# A nanobody against a helical face of holo-[acyl-carrier-protein] synthase

A helical surface that mixes hydrophobic side chains with flexible charged and amide groups poses a double problem: a binder must cover nonpolar carbon without stranding polar groups away from water. The surface here belongs to holo-[acyl-carrier-protein] synthase from a Marinimicrobia bacterium, and the binder is a 126-residue nanobody. All structures are predicted, and binding outcomes are computed from their interfaces rather than measured.

Target sequence: MTSNFFIGTDIVQVERIQLLLDKQKDQFINRIFTINESSYCLSKANPAIHFAGRFAAKESIKKALYSANQIQSLEFNKIEILSMDNGAPYIKAIEGISFKELKISISHESNYAIAMAMVLL

Starting nanobody: QVQLVESGGGLVQAGGSLRLSCAASGNIGDLGTVGWYRQTPGSQRELVATIDRIDGKIAGNTNYVDSVKGRFTISGDNAKNTVYLQMSSLKPEDTAVYYCNLEDINVDDLTIRDYWGQGTQVTVSS

The two are predicted to dock like this:
């Protein structure tokens, strides 16, 4: 074994997020996001873009952890995406999961959000 | 797949009542709505009434089109996975084919699917 890091990526249509916010807002938000995340996203001019970014980041994290054979399943709301003062995203520890480093990056525009996660064991 | 079986339609005099039933079966998710739409020839289906599905159960908020408020009531029986539309004070303009609809929302993969019954005719004579 020459390396012990794993990568996950994901792309999310903002329109799909907007549709769920329109149809089943509270159930969608509470299933997928923490209170801190939803407060952050709802404070933005277009909340759907920011929800899409966090969704993509959580999917990327799950894919990276799955590739690292660390999980069989992981609930979305057990992953919390926070922002540093400079706006860069990071995560808190994930309950029951041990890693040396986990880094994420999020990018979005009006129609799509994309994220990448890298986990080092 | 989801299957929906409607019953309870028929012919009724104006001012009368009918109760529609829709029994749902199959791989149904835990979030969305279930309810009724209606359609007359040459028109699009229009919403009549829906009730939320939360955590796999028929529960939560109801939504009605204005023309039926106070006359129609939607309810559910979770033991039978069945939704009912109690229709009272029926008018000739309520004549339509009534379709059961189940909207299945999967928040884990951001998909929404609609399932429809075959429809049941309701005819209100003047």
């Amino acid at each position: 074994m020459t390396s012990n890091f794993f990568i996950g990526t994901d792309i999310v249509q903002v329109e799909r997020i907007q549709l769920l916010l329109d149809k089943q807002k509270d159930q969608f938000i509470n299933r997928i996001f923490t209170i801190n995340e939803s407060s952050y996203c709802l404070s933005k001019a277009n909340p759907a873009i920011h929800f899409a970014g966090r969704f993509a980041a959580k999917e990327s994290i799950k894919k990276a952890l799955y590739s690292a054979n660390q999980i069989q399943s992981l609930e979305f709301n057990k992953i919390e995406i926070l922002s540093m003062d400079n706006g860069a995203p990071y995560i808190k520890a994930i309950e029951g999961i041990s890693f040396k480093e986990l880094k994420i990056s999020i990018s979005h525009e009006s129609n799509y959000a994309i994220a990448m996660a890298m986990v080092l064991l | 797949q989801v299957q929906l079986v409607e019953s309870g339609g028929g012919l009724v005099q104006a001012g009368g009542s009918l109760r529609l039933s829709c029994a749902a079966s199959g791989n149904i998710g835990d979030l969305g709505t279930v309810g009724w739409y209606r359609q007359t020839p040459g028109s699009q289906r229009e919403l009549v009434a829906t009730i939320d599905r939360i955590d796999g159960k028929i529960a939560g908020n109801t939504n009605y089109v204005d023309s039926v408020k106070g006359r129609f009531t939607i309810s559910g029986d979770n033991a039978k996975n069945t939704v009912y539309l109690q229709m009272s004070s029926l008018k000739p303009e309520d004549t339509a084919v009534y379709y059961c609809n189940l909207e299945d929302i999967n928040v884990d993969d951001l998909t929404i699917r609609d399932y429809w019954g075959q429809g049941t005719q309701v005819t209100v004579s003047s």

Numbering runs sequentially along each chain and follows no antibody scheme. Each mutant is built from and compared with the working design, the best so far. Initially this is the starting nanobody, which has no reliable placement on the target.

## Across the three binding loops

The I58W mutant, altered in CDR2, is predicted to bind less avidly than the working design. A branched aliphatic side chain becomes a broad indole, but neither version docks convincingly, so contacts cannot explain the loss. I58 stays.

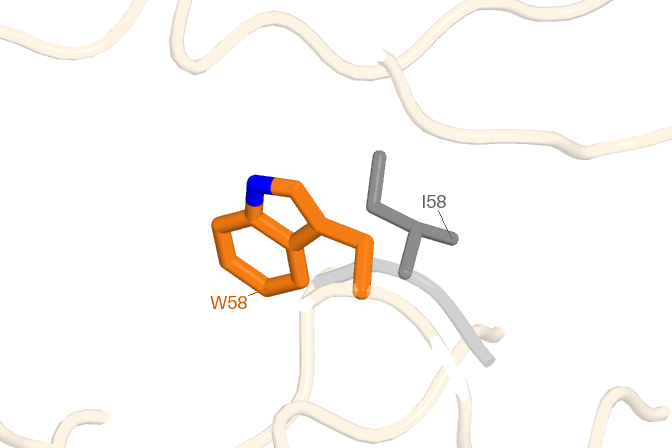
Close-up of I58W, with the old side chain gray and the new one orange; target residues, blue in close-ups, are too distant to appear here. Dashes in these pictures mark polar contacts in a single prediction; only those that persist from model to model count as bonds in the text.

If we introduce L110S in CDR3, we expect looser binding. Serine offers a small hydroxyl in place of leucine's hydrophobic bulk. Having less surface to bury may matter, although neither model is settled enough to show it. L110 is retained.

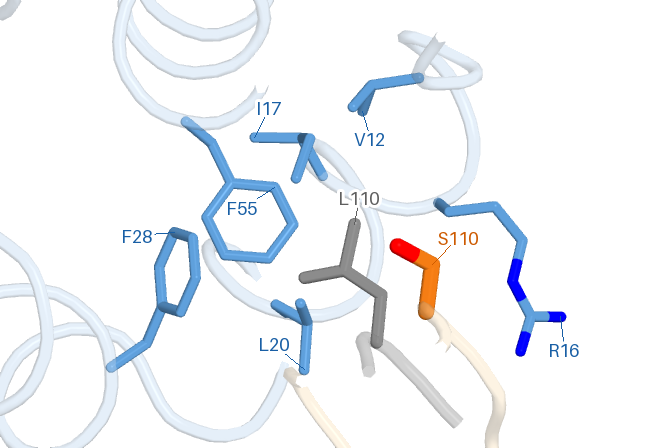
The binder's L110S mutation with target residues V12, R16, I17, L20, F28 and F55.

The predicted outcome for D30S/L31P in CDR1, compared with the working design, is a loss. The pair removes a negative charge and adds a proline that restricts the backbone. Placement remains uncertain, and the two effects cannot be separated. Both mutations are dropped.

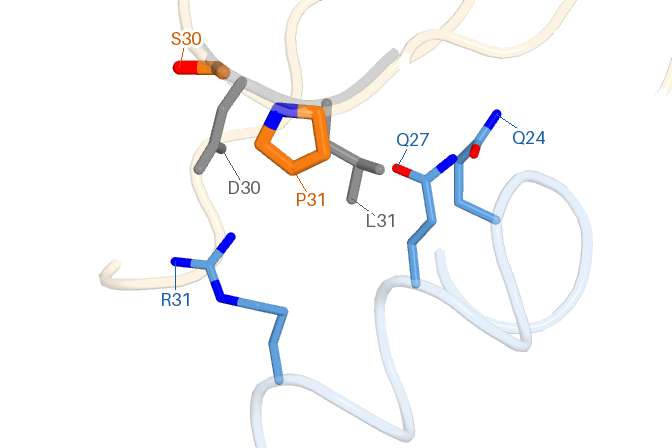
The binder's D30S/L31P mutations with target residues Q24, Q27 and R31.

Mutant D52N, in CDR2, gives a predicted affinity loss. Asparagine keeps roughly the shape of aspartate while removing its charge. The carboxylate may be useful, but there are no dependable contacts before or after to confirm this. D52 stays.

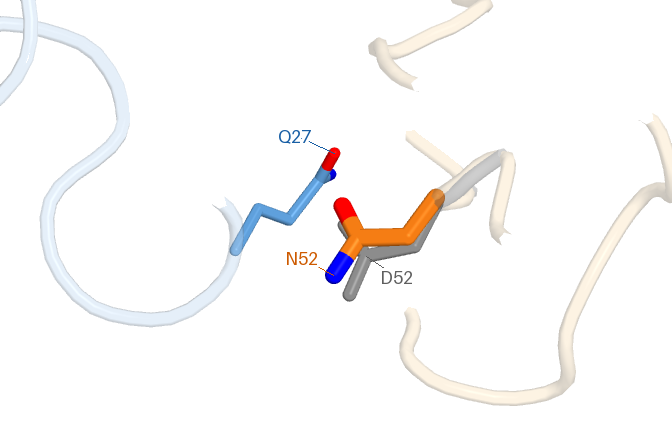
D52N with target Q27, the old binder laid onto the new pose.

## CDR3 and the target's helices

The D108K mutant is predicted to bind far more avidly than the working design. With this charge reversal in CDR3, the nanobody takes up a well-defined position, where K108 forms a salt bridge with target E75 and rests against target F76.

Lysine suits such a spot because its amine can pair with an acid while its methylene chain lies along an aromatic ring. Aspartate is shorter and would plausibly be repelled by E75. D108K enters the working design.

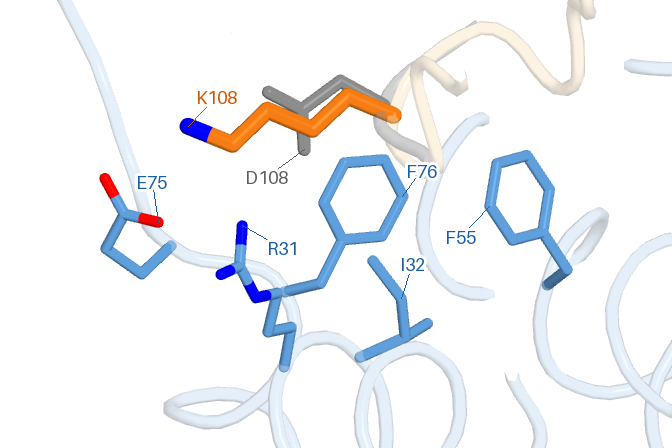
The binder's D108K mutation with target residues R31, I32, F55, E75 and F76.

If we introduce I105W, the prediction is looser binding. Isoleucine at this CDR3 position lies against target K23 and Q24, and tryptophan reaches only the same partners. Meanwhile, the salt bridge between binder K108 and target E75 disappears. In these surroundings the larger ring may shift the loop without finding anything new to cover. The working design is unchanged.

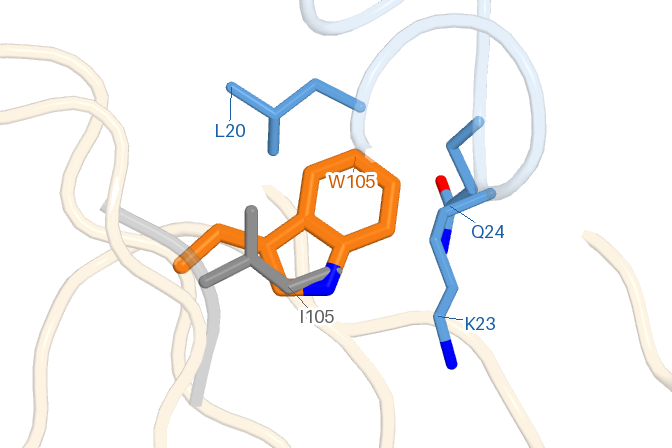
The binder's I105W mutation with target residues L20, K23 and Q24.

Against the working design, the computed outcome for L110Y is a large loss. Binder L110 nestles among target R16, I17, L20, F28 and F55, a mostly hydrophobic cluster, whereas the tyrosine mutant cannot be placed reliably. A longer, rigid ring tipped with a hydroxyl probably fits this space poorly. Leucine stays.

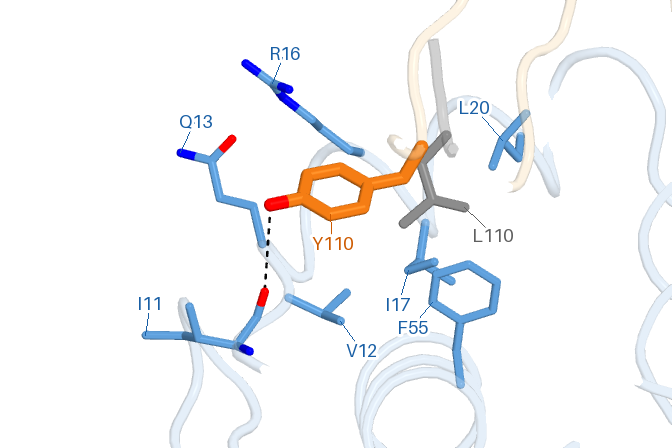
The binder's L110Y mutation with target residues including R16, I17, L20 and F55.

Mutant E103L/I105W gives a predicted affinity gain. Binder E103 had touched target K23 and formed a salt bridge with it; L103 gives up that charge pair and lies against K23 and Q24. Where I105 met only K23 and Q24, W105 now spreads across target L20, Q24, Q27 and F28 and hydrogen bonds to Q24.

Nearby contacts rearrange. The backbone hydrogen bond from binder G32 moves from target Q24 to Q27, binder T33 gains a hydrogen bond to Q24, and binder V107 meets target F76. Binder D30 loses its salt bridge with target R31, and binder L31 leaves Q27.

Since I105W alone is unfavorable, the change at 103 matters, perhaps by letting the indole settle toward the hydrophobic cluster. E103L is not tested alone, so its independent effect is unknown. Both mutations are carried forward.

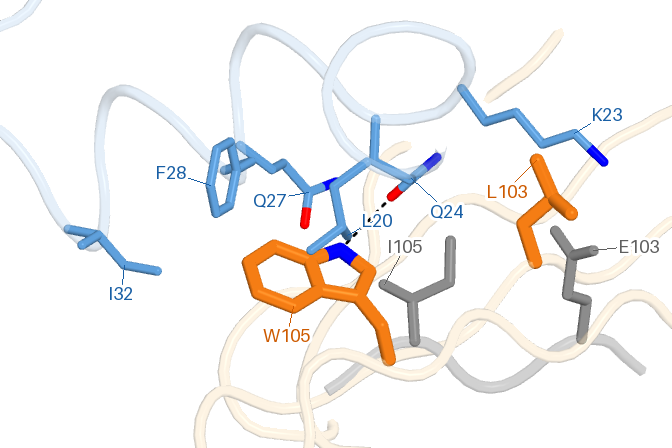
The binder's E103L/I105W mutations with target residues L20, K23, Q24, Q27, F28 and I32.

The L110W mutant is expected to bind far less avidly than the working design. Leucine now touches target I17, L20 and F55, and replacing it with tryptophan leaves the complex poorly defined. Together with the serine and tyrosine results, this suggests that the site needs a particular size and shape as well as hydrophobicity. L110 stays.

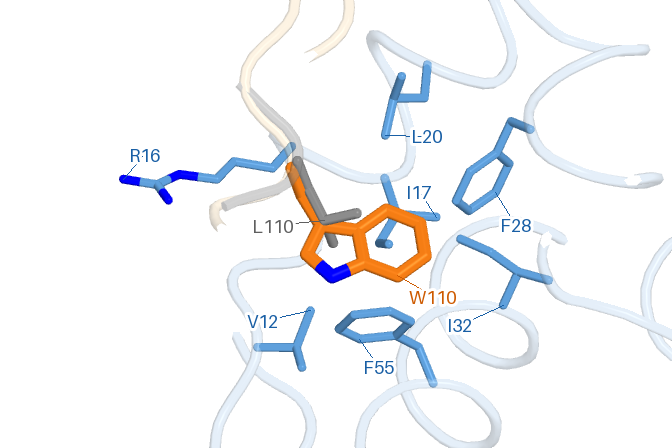
L110W laid onto the earlier design's pose, with target residues including I17, L20, F28 and F55.

## Around the target's Q24 and Q27

If we introduce G32M in CDR1, we expect much looser binding. Glycine hydrogen bonds through its backbone to target Q27, while the methionine mutant has no trustworthy docking arrangement. A side chain here may obstruct that close approach or disfavor a backbone conformation that glycine adopts easily. G32 is retained.

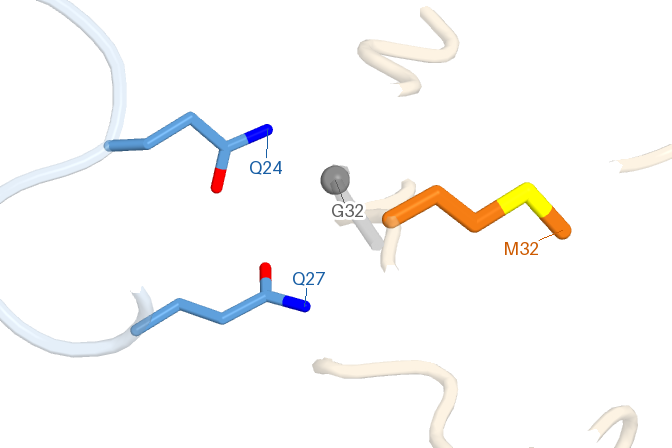
The binder's G32M mutation with target residues Q24 and Q27.

The modelled outcome for W105Y, relative to the working design, is a large loss. Tryptophan covers target L20, Q24, Q27 and F28 and hydrogen bonds to Q24; with tyrosine, the binder's position becomes uncertain. Tyrosine is also aromatic and can hydrogen bond, so the likely difference is the indole's breadth and geometry in the loop that now carries L103. W105 stays.

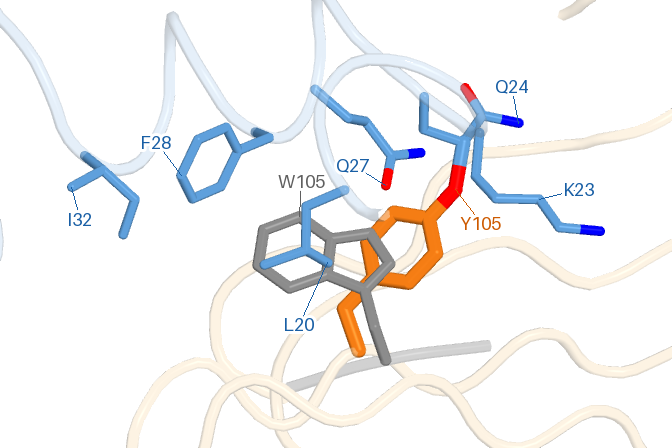
The binder's W105Y mutation with target residues L20, K23, Q24, Q27, F28 and I32.

## The hydrophobic patch and its rim

Mutant I112L, in CDR3, gives a predicted affinity gain. Both isomers contact target L19, L20 and K23, so a change of partners does not explain it. Moving the branch one carbon farther from the backbone may improve the fit against the helix or ease the loop's conformation. I112L joins the working design.

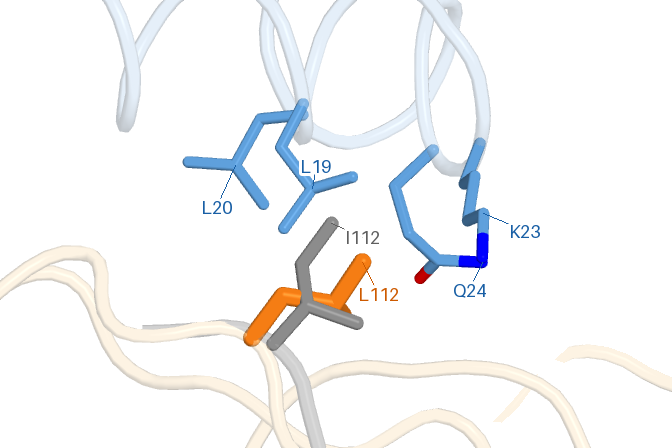
The binder's I112L mutation with target residues L19, L20, K23 and Q24.

The D30Q/V107W mutant is predicted to bind far less avidly than the working design. Beforehand, binder D30 has no consistent target partner, while V107 sits against target I32 and F76. Afterward, no clear binding mode emerges. Crowding by tryptophan is a plausible cause, but neither mutation is tested separately. Both are discarded.

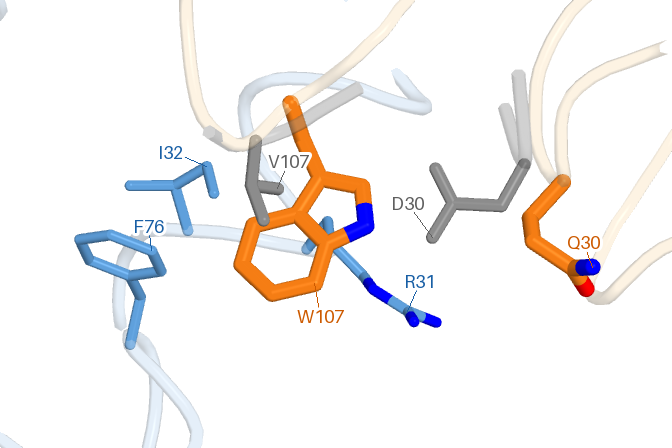
The binder's D30Q/V107W mutations with target residues R31, I32 and F76.

If we introduce L110G, the prediction is much looser binding. Glycine removes the side chain that meets target L20, F28 and F55, and the nanobody no longer docks reliably. It probably leaves a gap and makes the loop more flexible. With two smaller and two larger replacements all unfavorable, a medium aliphatic side chain appears to suit this position. L110 remains.

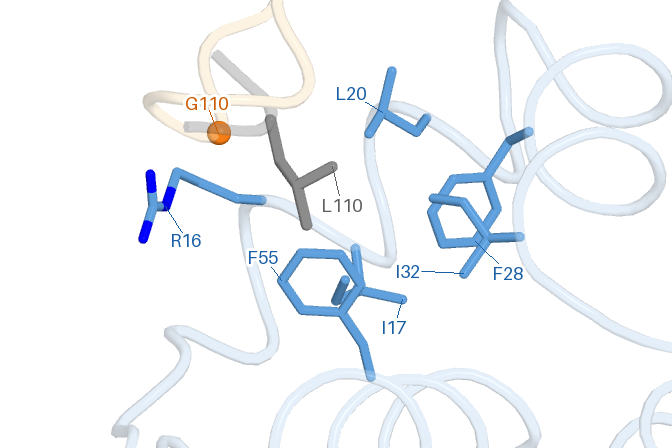
L110G laid onto the earlier design's pose, with target residues including L20, F28 and F55.

Compared with the working design, the predicted outcome for D30E is a wash. Neither acid holds a persistent contact with the target, so the extra methylene in CDR1 apparently has little to act on. D30 is kept.

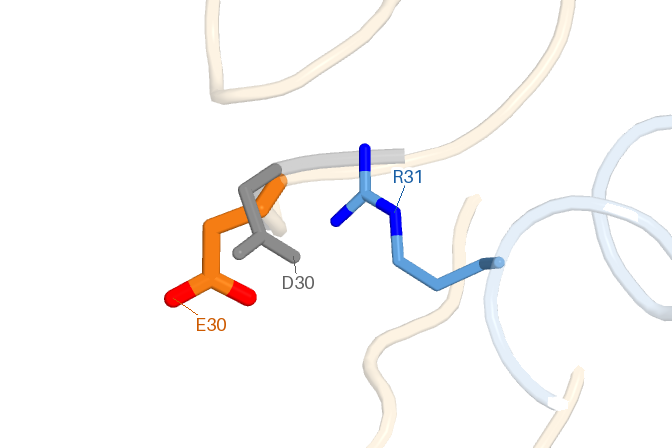
The binder's D30E mutation with target residue R31.

## The whole interface

The best design overall carries E103L/I105W/D108K/I112L, all in CDR3. It is predicted to bind far better than the starting nanobody, and its interface is modelled with confidence.

Final nanobody: QVQLVESGGGLVQAGGSLRLSCAASGNIGDLGTVGWYRQTPGSQRELVATIDRIDGKIAGNTNYVDSVKGRFTISGDNAKNTVYLQMSSLKPEDTAVYYCNLLDWNVKDLTLRDYWGQGTQVTVSS

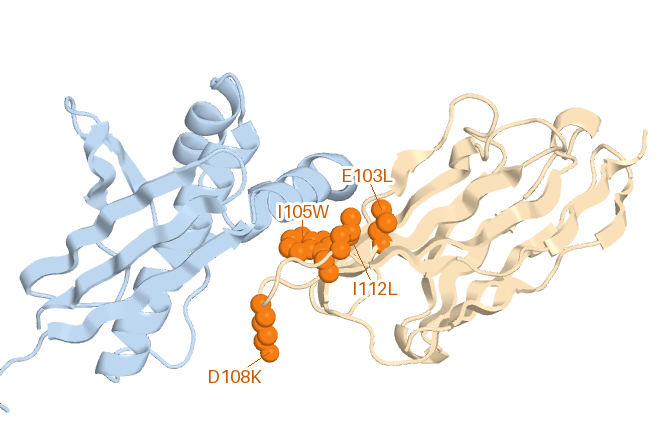
The final complex, with the target pale blue, the binder pale orange and side chains that differ from the start shown as orange spheres.

The predictions favor a CDR3 that covers the target's hydrophobic patch with closely fitted side chains. That means leucine at 110 against target L20, F28 and F55, leucine at 112 against L19, L20 and K23, and probably a compact residue such as valine at 107 against I32 and F76. Tryptophan at 105 spans both hydrophobic and amide groups, and is favored when accompanied by leucine at 103.

Polar partners surround this core. Binder T33 hydrogen bonds to target Q24, binder D52 and the G32 backbone to target Q27, and the binder's D109 backbone to target R16. Binder D55 and D114 pair with target R31 and K23, respectively, and binder L31 leans against R31. Lysine is favored over aspartate at 108, although its early salt bridge is absent from the final interface.

The predictions argue against aromatic or very small residues at binder position 110, a bulky side chain at 32, tyrosine in place of W105, and tryptophan at 105 while 103 is still glutamate. Position 30 accepts either acid. Overall, they favor matching hydrophobic side chains to the available space and giving the surrounding amides and positive charges polar partners.